# Side-chain swaps in a nanobody against a YokE-like PH domain protein

An aspartate sits on a helix of the target, its negative charge set beside a methionine and one turn from an arginine and a leucine. A second helical stretch, rich in leucine, and a few loop residues complete this part-polar, part-hydrophobic site. The target is a YokE-like PH domain-containing protein from Candidatus Saccharibacteria, and the binder is a nanobody.

Target sequence: MEFRIEDLTGIGEYSEKEFLSKKGEHEGELFLAPNGKVFLVQRKNTIEVRTDKNLSRLLREQYESVMISRYFGNGGIEVVMSGQMSLDEIYDMARLSYNLSKELE

Starting nanobody: EVQLVESGGGLVQPGGSLTLSCAASGFTSGPSIGAWYRQAPGKKRELVAFIMNESLPIYMDSVKGRFTISRDNAKNSVYLQMNSLRAEDTAVYYCAAEYKPLNEISWGQGTLVTVSS

The predicted pose of the binder on its target:
């Protein structure tokens, strides 16, 4: 089973933007809260979400399949979809990221 | 819309204990996420303890072995047991929780914990 943004419940409005590399190649999709802040990056085999530095570090210690986010840095996580974090946990992390992101600025 | 009410803060001496509570109204399902954050004066809000689904609880290093996060699904509550309190634990503590079926993240208003001689 895999993460699908249309299955994410418990968040408000959001928009989608194509995420391109420096060479213009498709990297994935960016999902943005209404304030324009990215709350999720979906790549082919991973998803990335915003956390805080403590939560990011602690989740990376608990799950081998959780890494520093390429997009959010050490204030987020990047999760391998076939890894140790369950799909339900990934959706929960996406909801938390949305909530945190919409309050920025 | 879920509203969370935090309680249990107060003034304690170093080495003392407090139990913080965070309760939601109106749900029969327990929280799927429970978390406690804290913010000391002049500092950024930081994670203290986190529990998600059936995973083991996660604690920041400085509170491991002293603090315990727990859930009571029947009471729609998240708790933080704080033992062996230290002056550096002084902060406003905030509960964050996600409850089914809405799956929305809600935050409490904050409860002040002061650890002082």

All structures here are computed, so every effect on binding is a prediction rather than a measurement. Numbering runs sequentially along each chain and follows no antibody scheme.

In the starting model, the nanobody's CDR2 loop spans both helical stretches: Phe50 and Ile58 meet target leucines, Met52 lies against target Glu89 and Met93, and Asn53 and Ser55 supply hydrogen bonds. In CDR3, Glu98 forms a salt bridge with target Arg95, and Ile105 rests on the same helix. Each variant is made from, and compared with, the best design so far, called the incumbent.

## Leu102→Phe

Swapping Leu102 for phenylalanine in CDR3 leaves predicted affinity about the same. Leucine only grazes target Gly10, and the aromatic ring does no more, so the extra hydrophobic surface apparently finds nothing to cover. The starting design remains the incumbent.

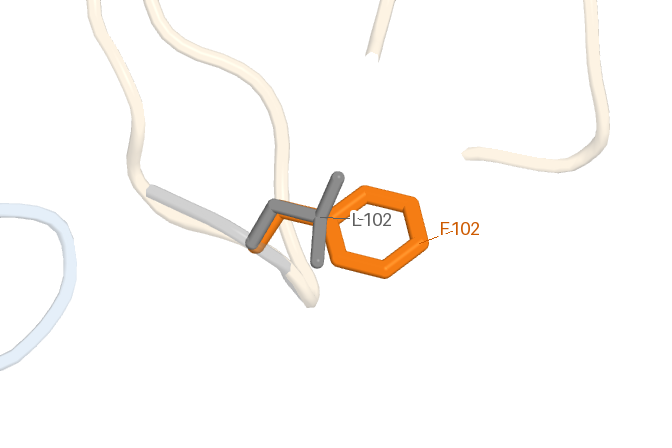
Leu102→Phe, with the old side chain gray and the new one orange; target residues, blue in close-ups, are too distant to be drawn here. Each close-up shows one of several predicted models, with close polar atoms joined by dashes; a bond that most other predictions lack is treated as absent in the text.

## Ile58→His

Ile58→His, in CDR2, is predicted to weaken binding greatly. Isoleucine nestles against target Leu58, Leu59 and Gln62, whereas the histidine variant cannot be placed reliably on the target. A polar ring probably suits this leucine patch poorly, though there are no dependable new contacts to inspect. Ile58 stays.

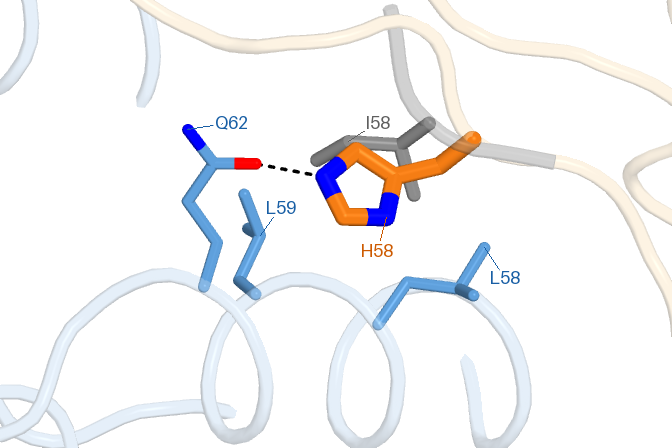
Ile58→His with target Leu58, Leu59 and Gln62.

## Lys100→Ser

With Lys100→Ser in CDR3, predicted affinity increases. Neither the long, positively charged lysine nor the small, neutral serine keeps a lasting contact with the target, so the contacts do not explain the gain. An effect on the loop's shape or charge is possible. This variant becomes the incumbent.

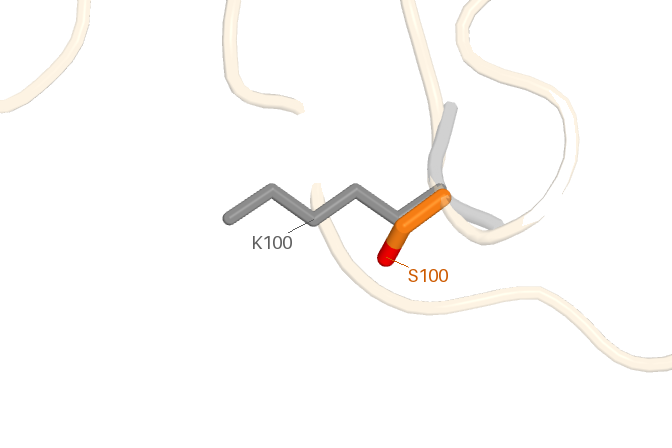
Lys100→Ser, with no target residue near enough to draw.

## Ile105→Arg

Ile105→Arg, in CDR3, is expected to hurt binding badly. Isoleucine lies against target Arg95, Leu96 and Asn99 and makes a backbone hydrogen bond to that asparagine. Arginine holds no stable contact, and the hydrogen bonds from Asn103 to target Thr9 and from Trp107 to target Asn99 also vanish. A long cation plausibly fits poorly beside a leucine and another arginine. The swap is discarded.

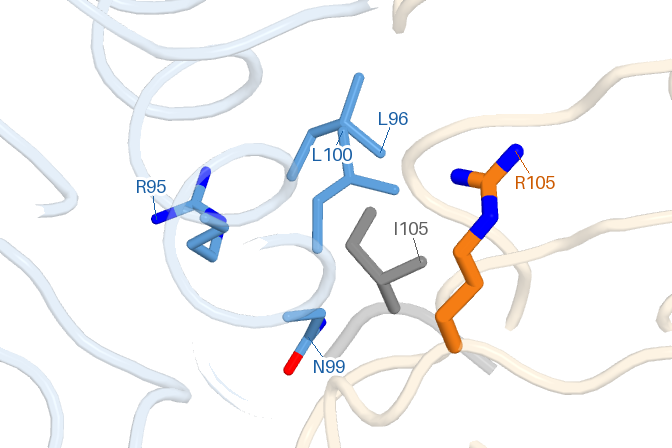
Ile105→Arg with target Arg95, Leu96, Asn99 and Leu100.

## Ser55→Leu and Ile105→Tyr

The variant combining Ser55→Leu in CDR2 with Ile105→Tyr in CDR3 underperforms heavily in silico. Leucine still touches target Tyr63 and Glu89 but has no hydroxyl to reproduce serine's hydrogen bonds to them. Tyrosine meets target Leu96 and Leu100, giving up isoleucine's hold on target Arg95 and Asn99.

The nanobody also shifts on the site. Ile33 moves from target Asp92 to Leu96, and Asp61 trades its salt bridge with target Arg57 for a place near the like-charged target Glu61. Either swap could be responsible, and neither is kept.

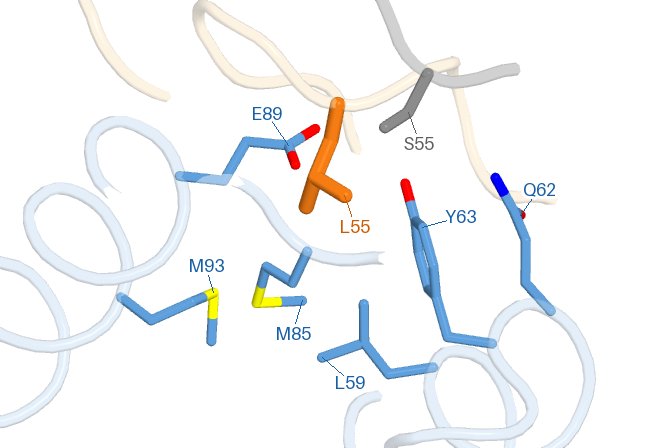
Ser55→Leu with target residues including Gln62, Tyr63 and Glu89.

## Asn53→Ser

Predicted affinity decreases sharply with Asn53→Ser in CDR2. In the incumbent, asparagine leans on target Glu89 and hydrogen-bonds to target Asp92. Serine bonds to that aspartate through both side chain and backbone, but the glutamate contact goes, as does the backbone hydrogen bond from Leu56 to target Gln62. The shorter residue may satisfy the aspartate at the cost of pulling the loop out of place. Asn53 is retained.

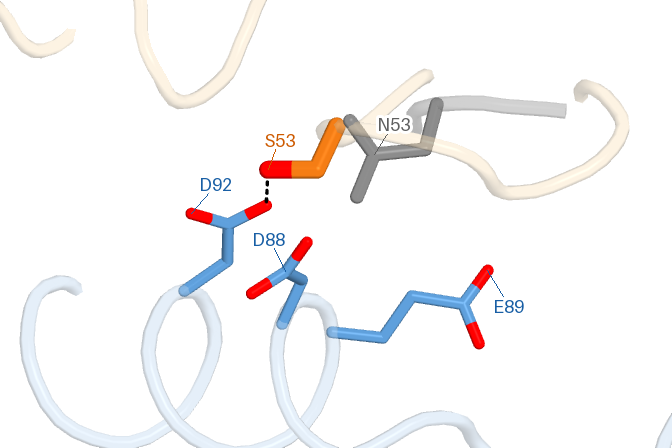
Asn53→Ser with target Asp88, Glu89 and Asp92.

## Leu56→Arg and Ile58→Leu

Together, the CDR2 swaps Leu56→Arg and Ile58→Leu are predicted to strengthen binding. Arg56 preserves the hydrogen bond to target Gln62, which is made through the backbone. The binder's new Leu58 covers target Leu58, Leu59 and Gln62, as isoleucine does.

Nearby, framework Leu47 and Met60 come to rest against target Asn54, while Asp61 loses its salt bridge with target Arg57. Leucine's different branching may seat the nanobody more snugly while keeping the patch hydrophobic, but the effects of the two swaps cannot be separated. Both join Ser100 in the incumbent.

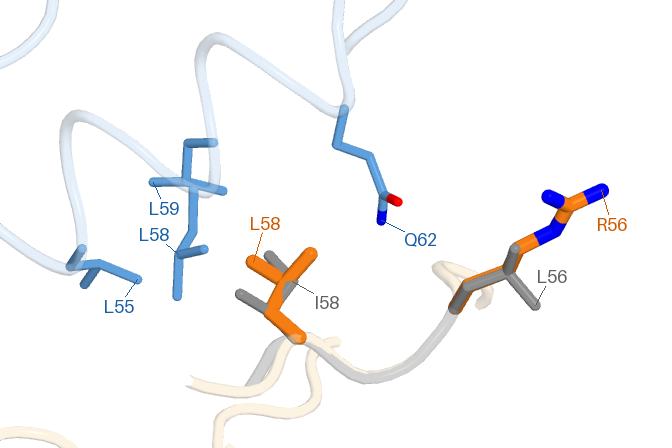
Leu56→Arg and Ile58→Leu with target Leu55, Leu58, Leu59 and Gln62.

## Glu54→Asn

The variant carrying Glu54→Asn in CDR2 is expected to be a much weaker binder. Glutamate has no persistent partner on the target, and asparagine only brushes target Asp88 and Glu89. Its neighbors change more: Asn53 lets go of target Glu89 and Asp92, and Ser55 loses its hydrogen bond to target Tyr63. Glu54 may therefore help position the loop, and it stays.

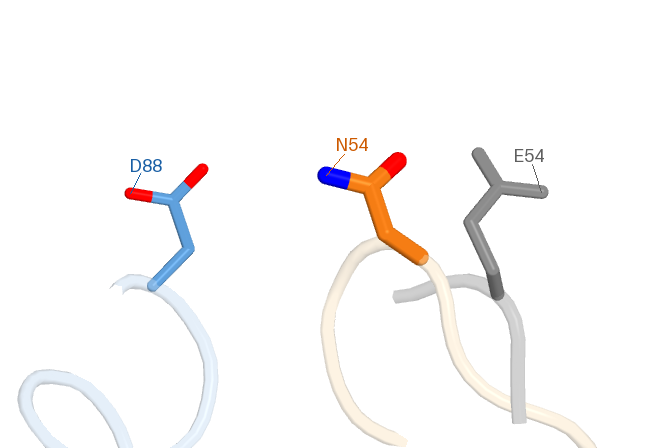
Glu54→Asn with target Asp88.

## Phe50→Met

Phe50→Met, in CDR2, is expected to hurt binding. The incumbent's ring reaches target Leu55 and Leu96, one on each helical stretch, while methionine reaches only the former. Framework contacts rearrange too: Leu47 and Met60 leave target Asn54, Glu46 hydrogen-bonds to it, and Asp61 regains target Arg57 but nears target Glu61. A broad, rigid ring seems to fill this space better than a flexible chain. The incumbent stands.

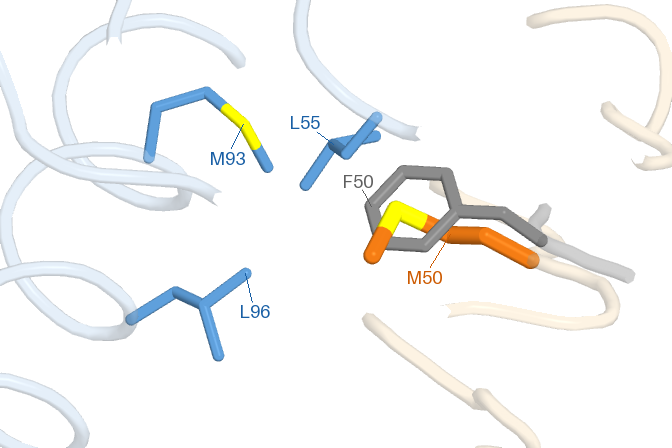
Phe50→Met with target Leu55, Met93 and Leu96.

## Ile33→Phe and Asn53→Thr

When Ile33→Phe in CDR1 is paired with Asn53→Thr in CDR2, predicted affinity decreases steeply. Both original residues engage target Asp92. Phenylalanine settles on target Leu96 instead, and threonine merely skims the aspartate. The hydrogen bonds from Ser55 to target Tyr63 and from Arg56 to target Gln62 also disappear. CDR2 appears to be unseated, although neither swap can be singled out, and both are dropped.

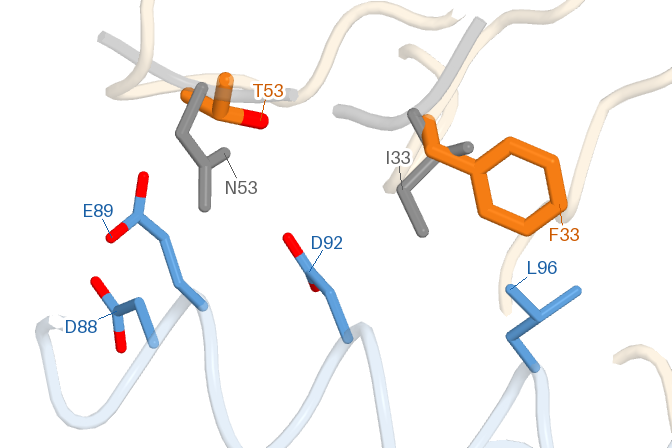
Ile33→Phe and Asn53→Thr with target Asp88, Glu89, Asp92 and Leu96.

## Asn53→Ser in the Arg56, Leu58 background

Applied to the incumbent that carries Arg56 and Leu58, Asn53→Ser again underperforms by a wide margin in silico. Serine bonds to target Asp92 but lacks asparagine's contact with target Glu89. Ile33, Phe50 and Met52 pick up contacts along that helix, yet Ser55 and Arg56 lose their bonds to target Tyr63 and Gln62. Gains on one side of the site apparently do not repay losses on the other, and the swap is set aside.

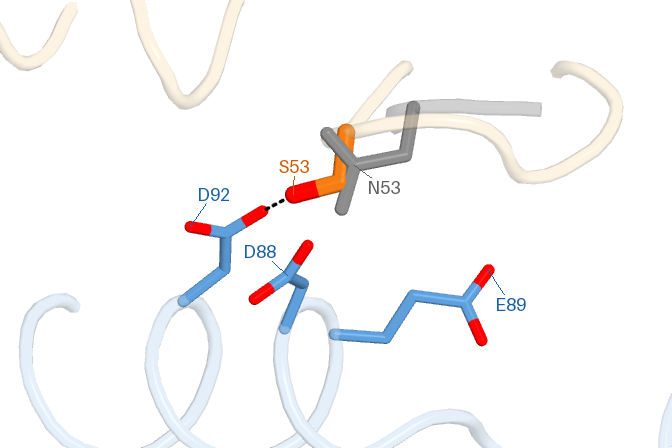
Asn53→Ser beside target Asp88, Glu89 and Asp92.

## Ile33→Ala and Asn53→Ser

Combining Ile33→Ala with Asn53→Ser is predicted to weaken binding severely. Alanine loses isoleucine's contact with target Asp92, while serine bonds to that aspartate as before. The CDR2 hydrogen bonds to target Tyr63 and Gln62 are once more missing. Because the serine swap is very costly alone, this variant says little about alanine. Neither is carried forward.

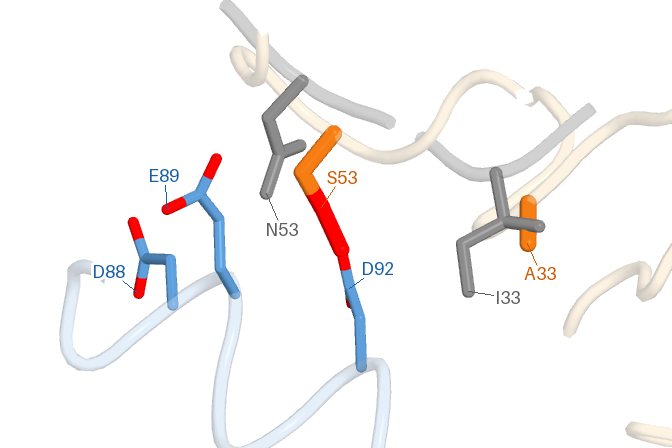
Ile33→Ala and Asn53→Ser with target Asp88, Glu89 and Asp92.

## Ile105→Arg in the Arg56, Leu58 background

On this incumbent, Ile105→Arg is expected to give a far weaker binder. Arginine touches target Asn99 but lacks isoleucine's backbone hydrogen bond and its contacts with target Arg95 and Leu96. Glu98 gains contacts nearby, while Tyr37 loses its bond to target Asp52 and Asn53 releases target Glu89 and Asp92. A poor fit in CDR3 seems to spread across the interface. Ile105 remains.

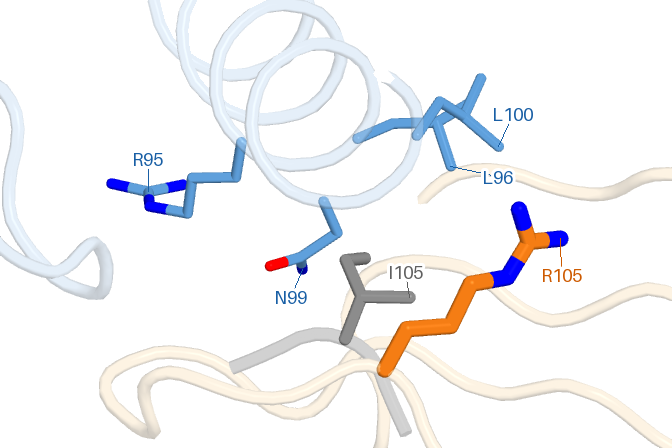
Ile105→Arg beside target Arg95, Leu96, Asn99 and Leu100.

## Ser32→Asn

The variant with Ser32→Asn in CDR1 outperforms the incumbent in silico. Both residues make only glancing contact with target Asp92. The longer amide might complement the acidic surface or steady CDR1, but no new contact accounts for the gain. Asn32 is carried forward in the new incumbent.

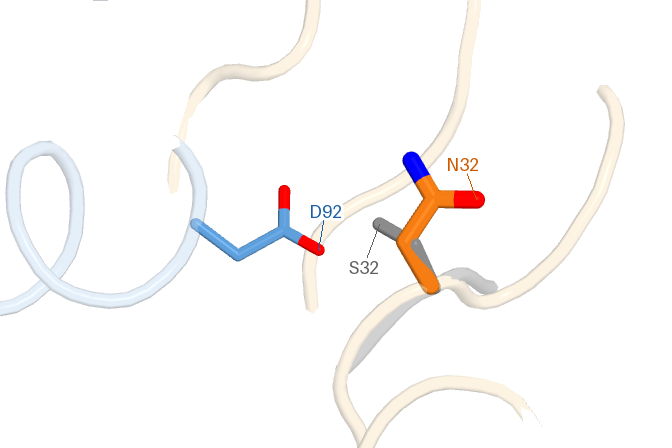
Ser32→Asn with target Asp92.

## Ile105→Arg in the Asn32 background

With Asn32 in place, Ile105→Arg is still predicted to weaken binding greatly. Arginine now lies against target Leu100, farther along the helix than isoleucine's partners, target Arg95, Leu96 and Asn99. CDR2 loses its hydrogen bonds to target Tyr63 and Gln62. Arginine's contacts differ in each background, which suggests that it finds no good substitute for isoleucine's seat. The incumbent is unchanged.

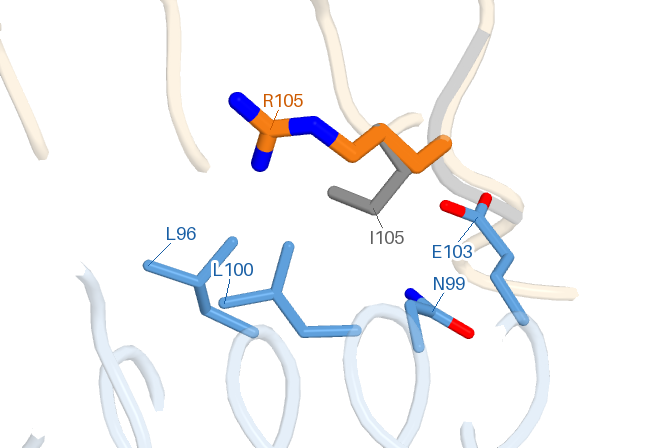
Ile105→Arg, with the old binder laid onto the new pose, near target Leu96, Asn99, Leu100 and Glu103.

## Phe50→Pro and Ser55→Met

The CDR2 pair Phe50→Pro and Ser55→Met is expected to hurt binding severely. In the incumbent, Phe50 covers target Leu55 and Ser55 hydrogen-bonds to target Tyr63 and Glu89; the variant yields no trustworthy binding arrangement. Proline removes the aromatic ring and constrains the backbone, while methionine replaces a small hydroxyl with nonpolar bulk. Either could explain the result, and both are discarded.

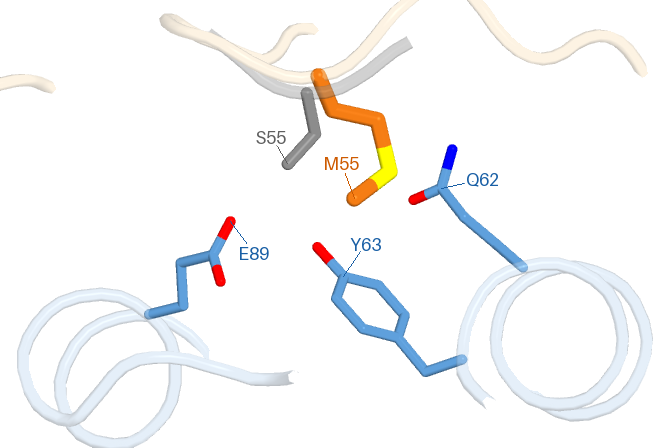
Ser55→Met, with the variant laid onto the earlier design's pose, near target Gln62, Tyr63 and Glu89.

## Asn53→Ser in the Asn32 background

Predicted affinity decreases sharply when Asn53→Ser is made alongside Asn32. In this incumbent, Asn53 rests on target Glu89 without a hydrogen bond to target Asp92. Serine adds bonds to that aspartate, yet Arg56 loses target Gln62, Asn103 loses target Arg95 and Glu104 loses target Gly10. Asparagine's value probably lies in how it seats the loop more than in any single hydrogen bond, and it is kept.

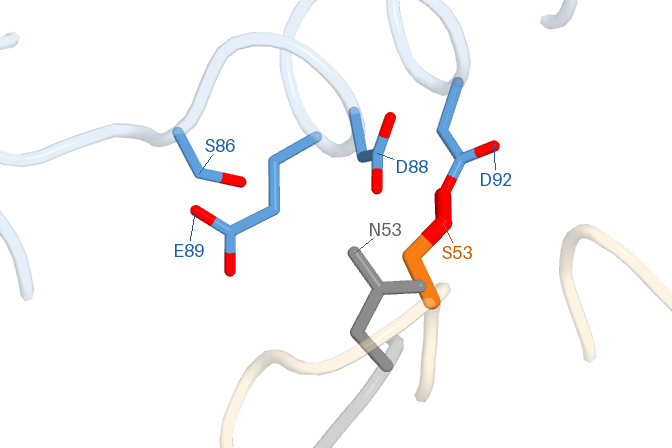
Asn53→Ser with target Ser86, Asp88, Glu89 and Asp92.

## Glu104→Ile

Glu104→Ile, in CDR3, makes little difference to predicted binding. Glutamate and isoleucine both lie against target Gly10. Glycine has no side chain to complement, which may explain why a charged residue and a hydrophobic one serve about equally. The incumbent keeps Glu104.

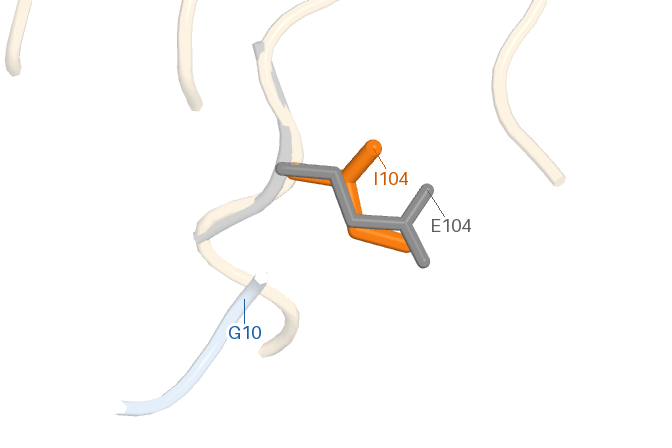
Glu104→Ile with target Gly10.

## Ile33→Ala and Met52→Phe

The variant with Ile33→Ala in CDR1 and Met52→Phe in CDR2 underperforms heavily in silico. Alanine scarcely reaches target Asp92, where isoleucine sits closely. Phenylalanine keeps methionine's partners, target Glu89 and Met93. Elsewhere, Leu47 leaves target Asn54 and Asp61 recovers its salt bridge with target Arg57. A gap at position 33, a rigid ring at 52, or both could be at fault. Neither swap is adopted.

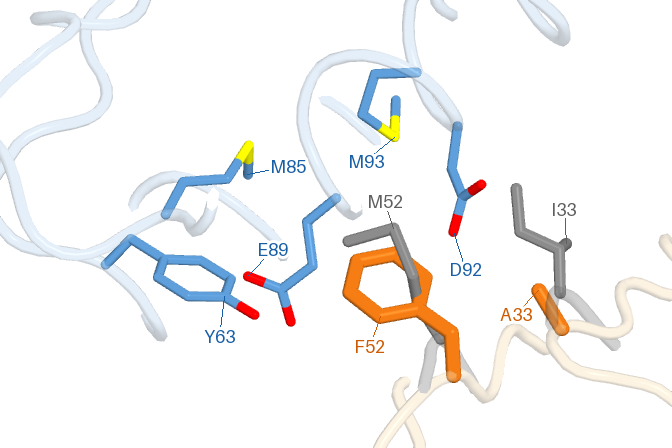
Ile33→Ala and Met52→Phe with target Tyr63, Met85, Glu89, Asp92 and Met93.

## The design with Ser32→Asn, Leu56→Arg, Ile58→Leu and Lys100→Ser

The best design overall carries these four swaps. It is expected to be a much stronger binder than the starting nanobody, and its interface is modeled with confidence.

Final nanobody: EVQLVESGGGLVQPGGSLTLSCAASGFTSGPNIGAWYRQAPGKKRELVAFIMNESRPLYMDSVKGRFTISRDNAKNSVYLQMNSLRAEDTAVYYCAAEYSPLNEISWGQGTLVTVSS

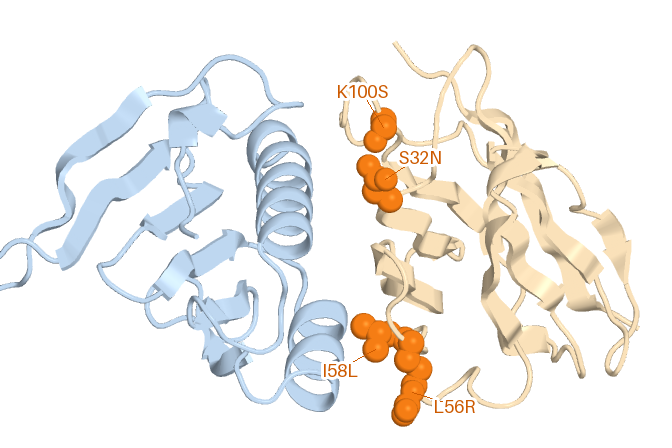
The final complex, with the target pale blue, the nanobody pale orange and the side chains that differ from the start shown as orange spheres.

## What this target wants from a binder

The predictions favor well-fitted hydrophobic side chains over the target's leucines: an aromatic ring at binder position 50 against target Leu55, an aliphatic residue at 58 against target Leu58 and Leu59, and isoleucine at 105 among target Arg95, Leu96 and Asn99. Ile33 and Met52 also cover the helix bearing target Asp92, although neither is tested alone.

Along the polar part of the site, they favor keeping Asn53, Glu54 and Ser55 together, with asparagine against target Glu89, the serine hydroxyl bonded to target Tyr63 and Glu89, and the backbone at 56 bonded to target Gln62. The final model also retains untested polar links from Tyr37, Glu98, Asn103 and Trp107 to target Asp52, Arg95, Thr9 and Asn99, respectively. Predicted gains come from small, neutral polar residues at the peripheral positions 32 and 100, and from Arg56 with Leu58. Positions 102 and 104 are indifferent to the swaps tried.

The predictions argue against arginine at 105, histidine at 58, methionine at 50, serine at 53 and asparagine at 54. Larger nonpolar residues at 55 also look unfavorable, though they appear only in paired swaps. In these models, a new local hydrogen bond is worth little if the rest of CDR2 loses its hold on the target.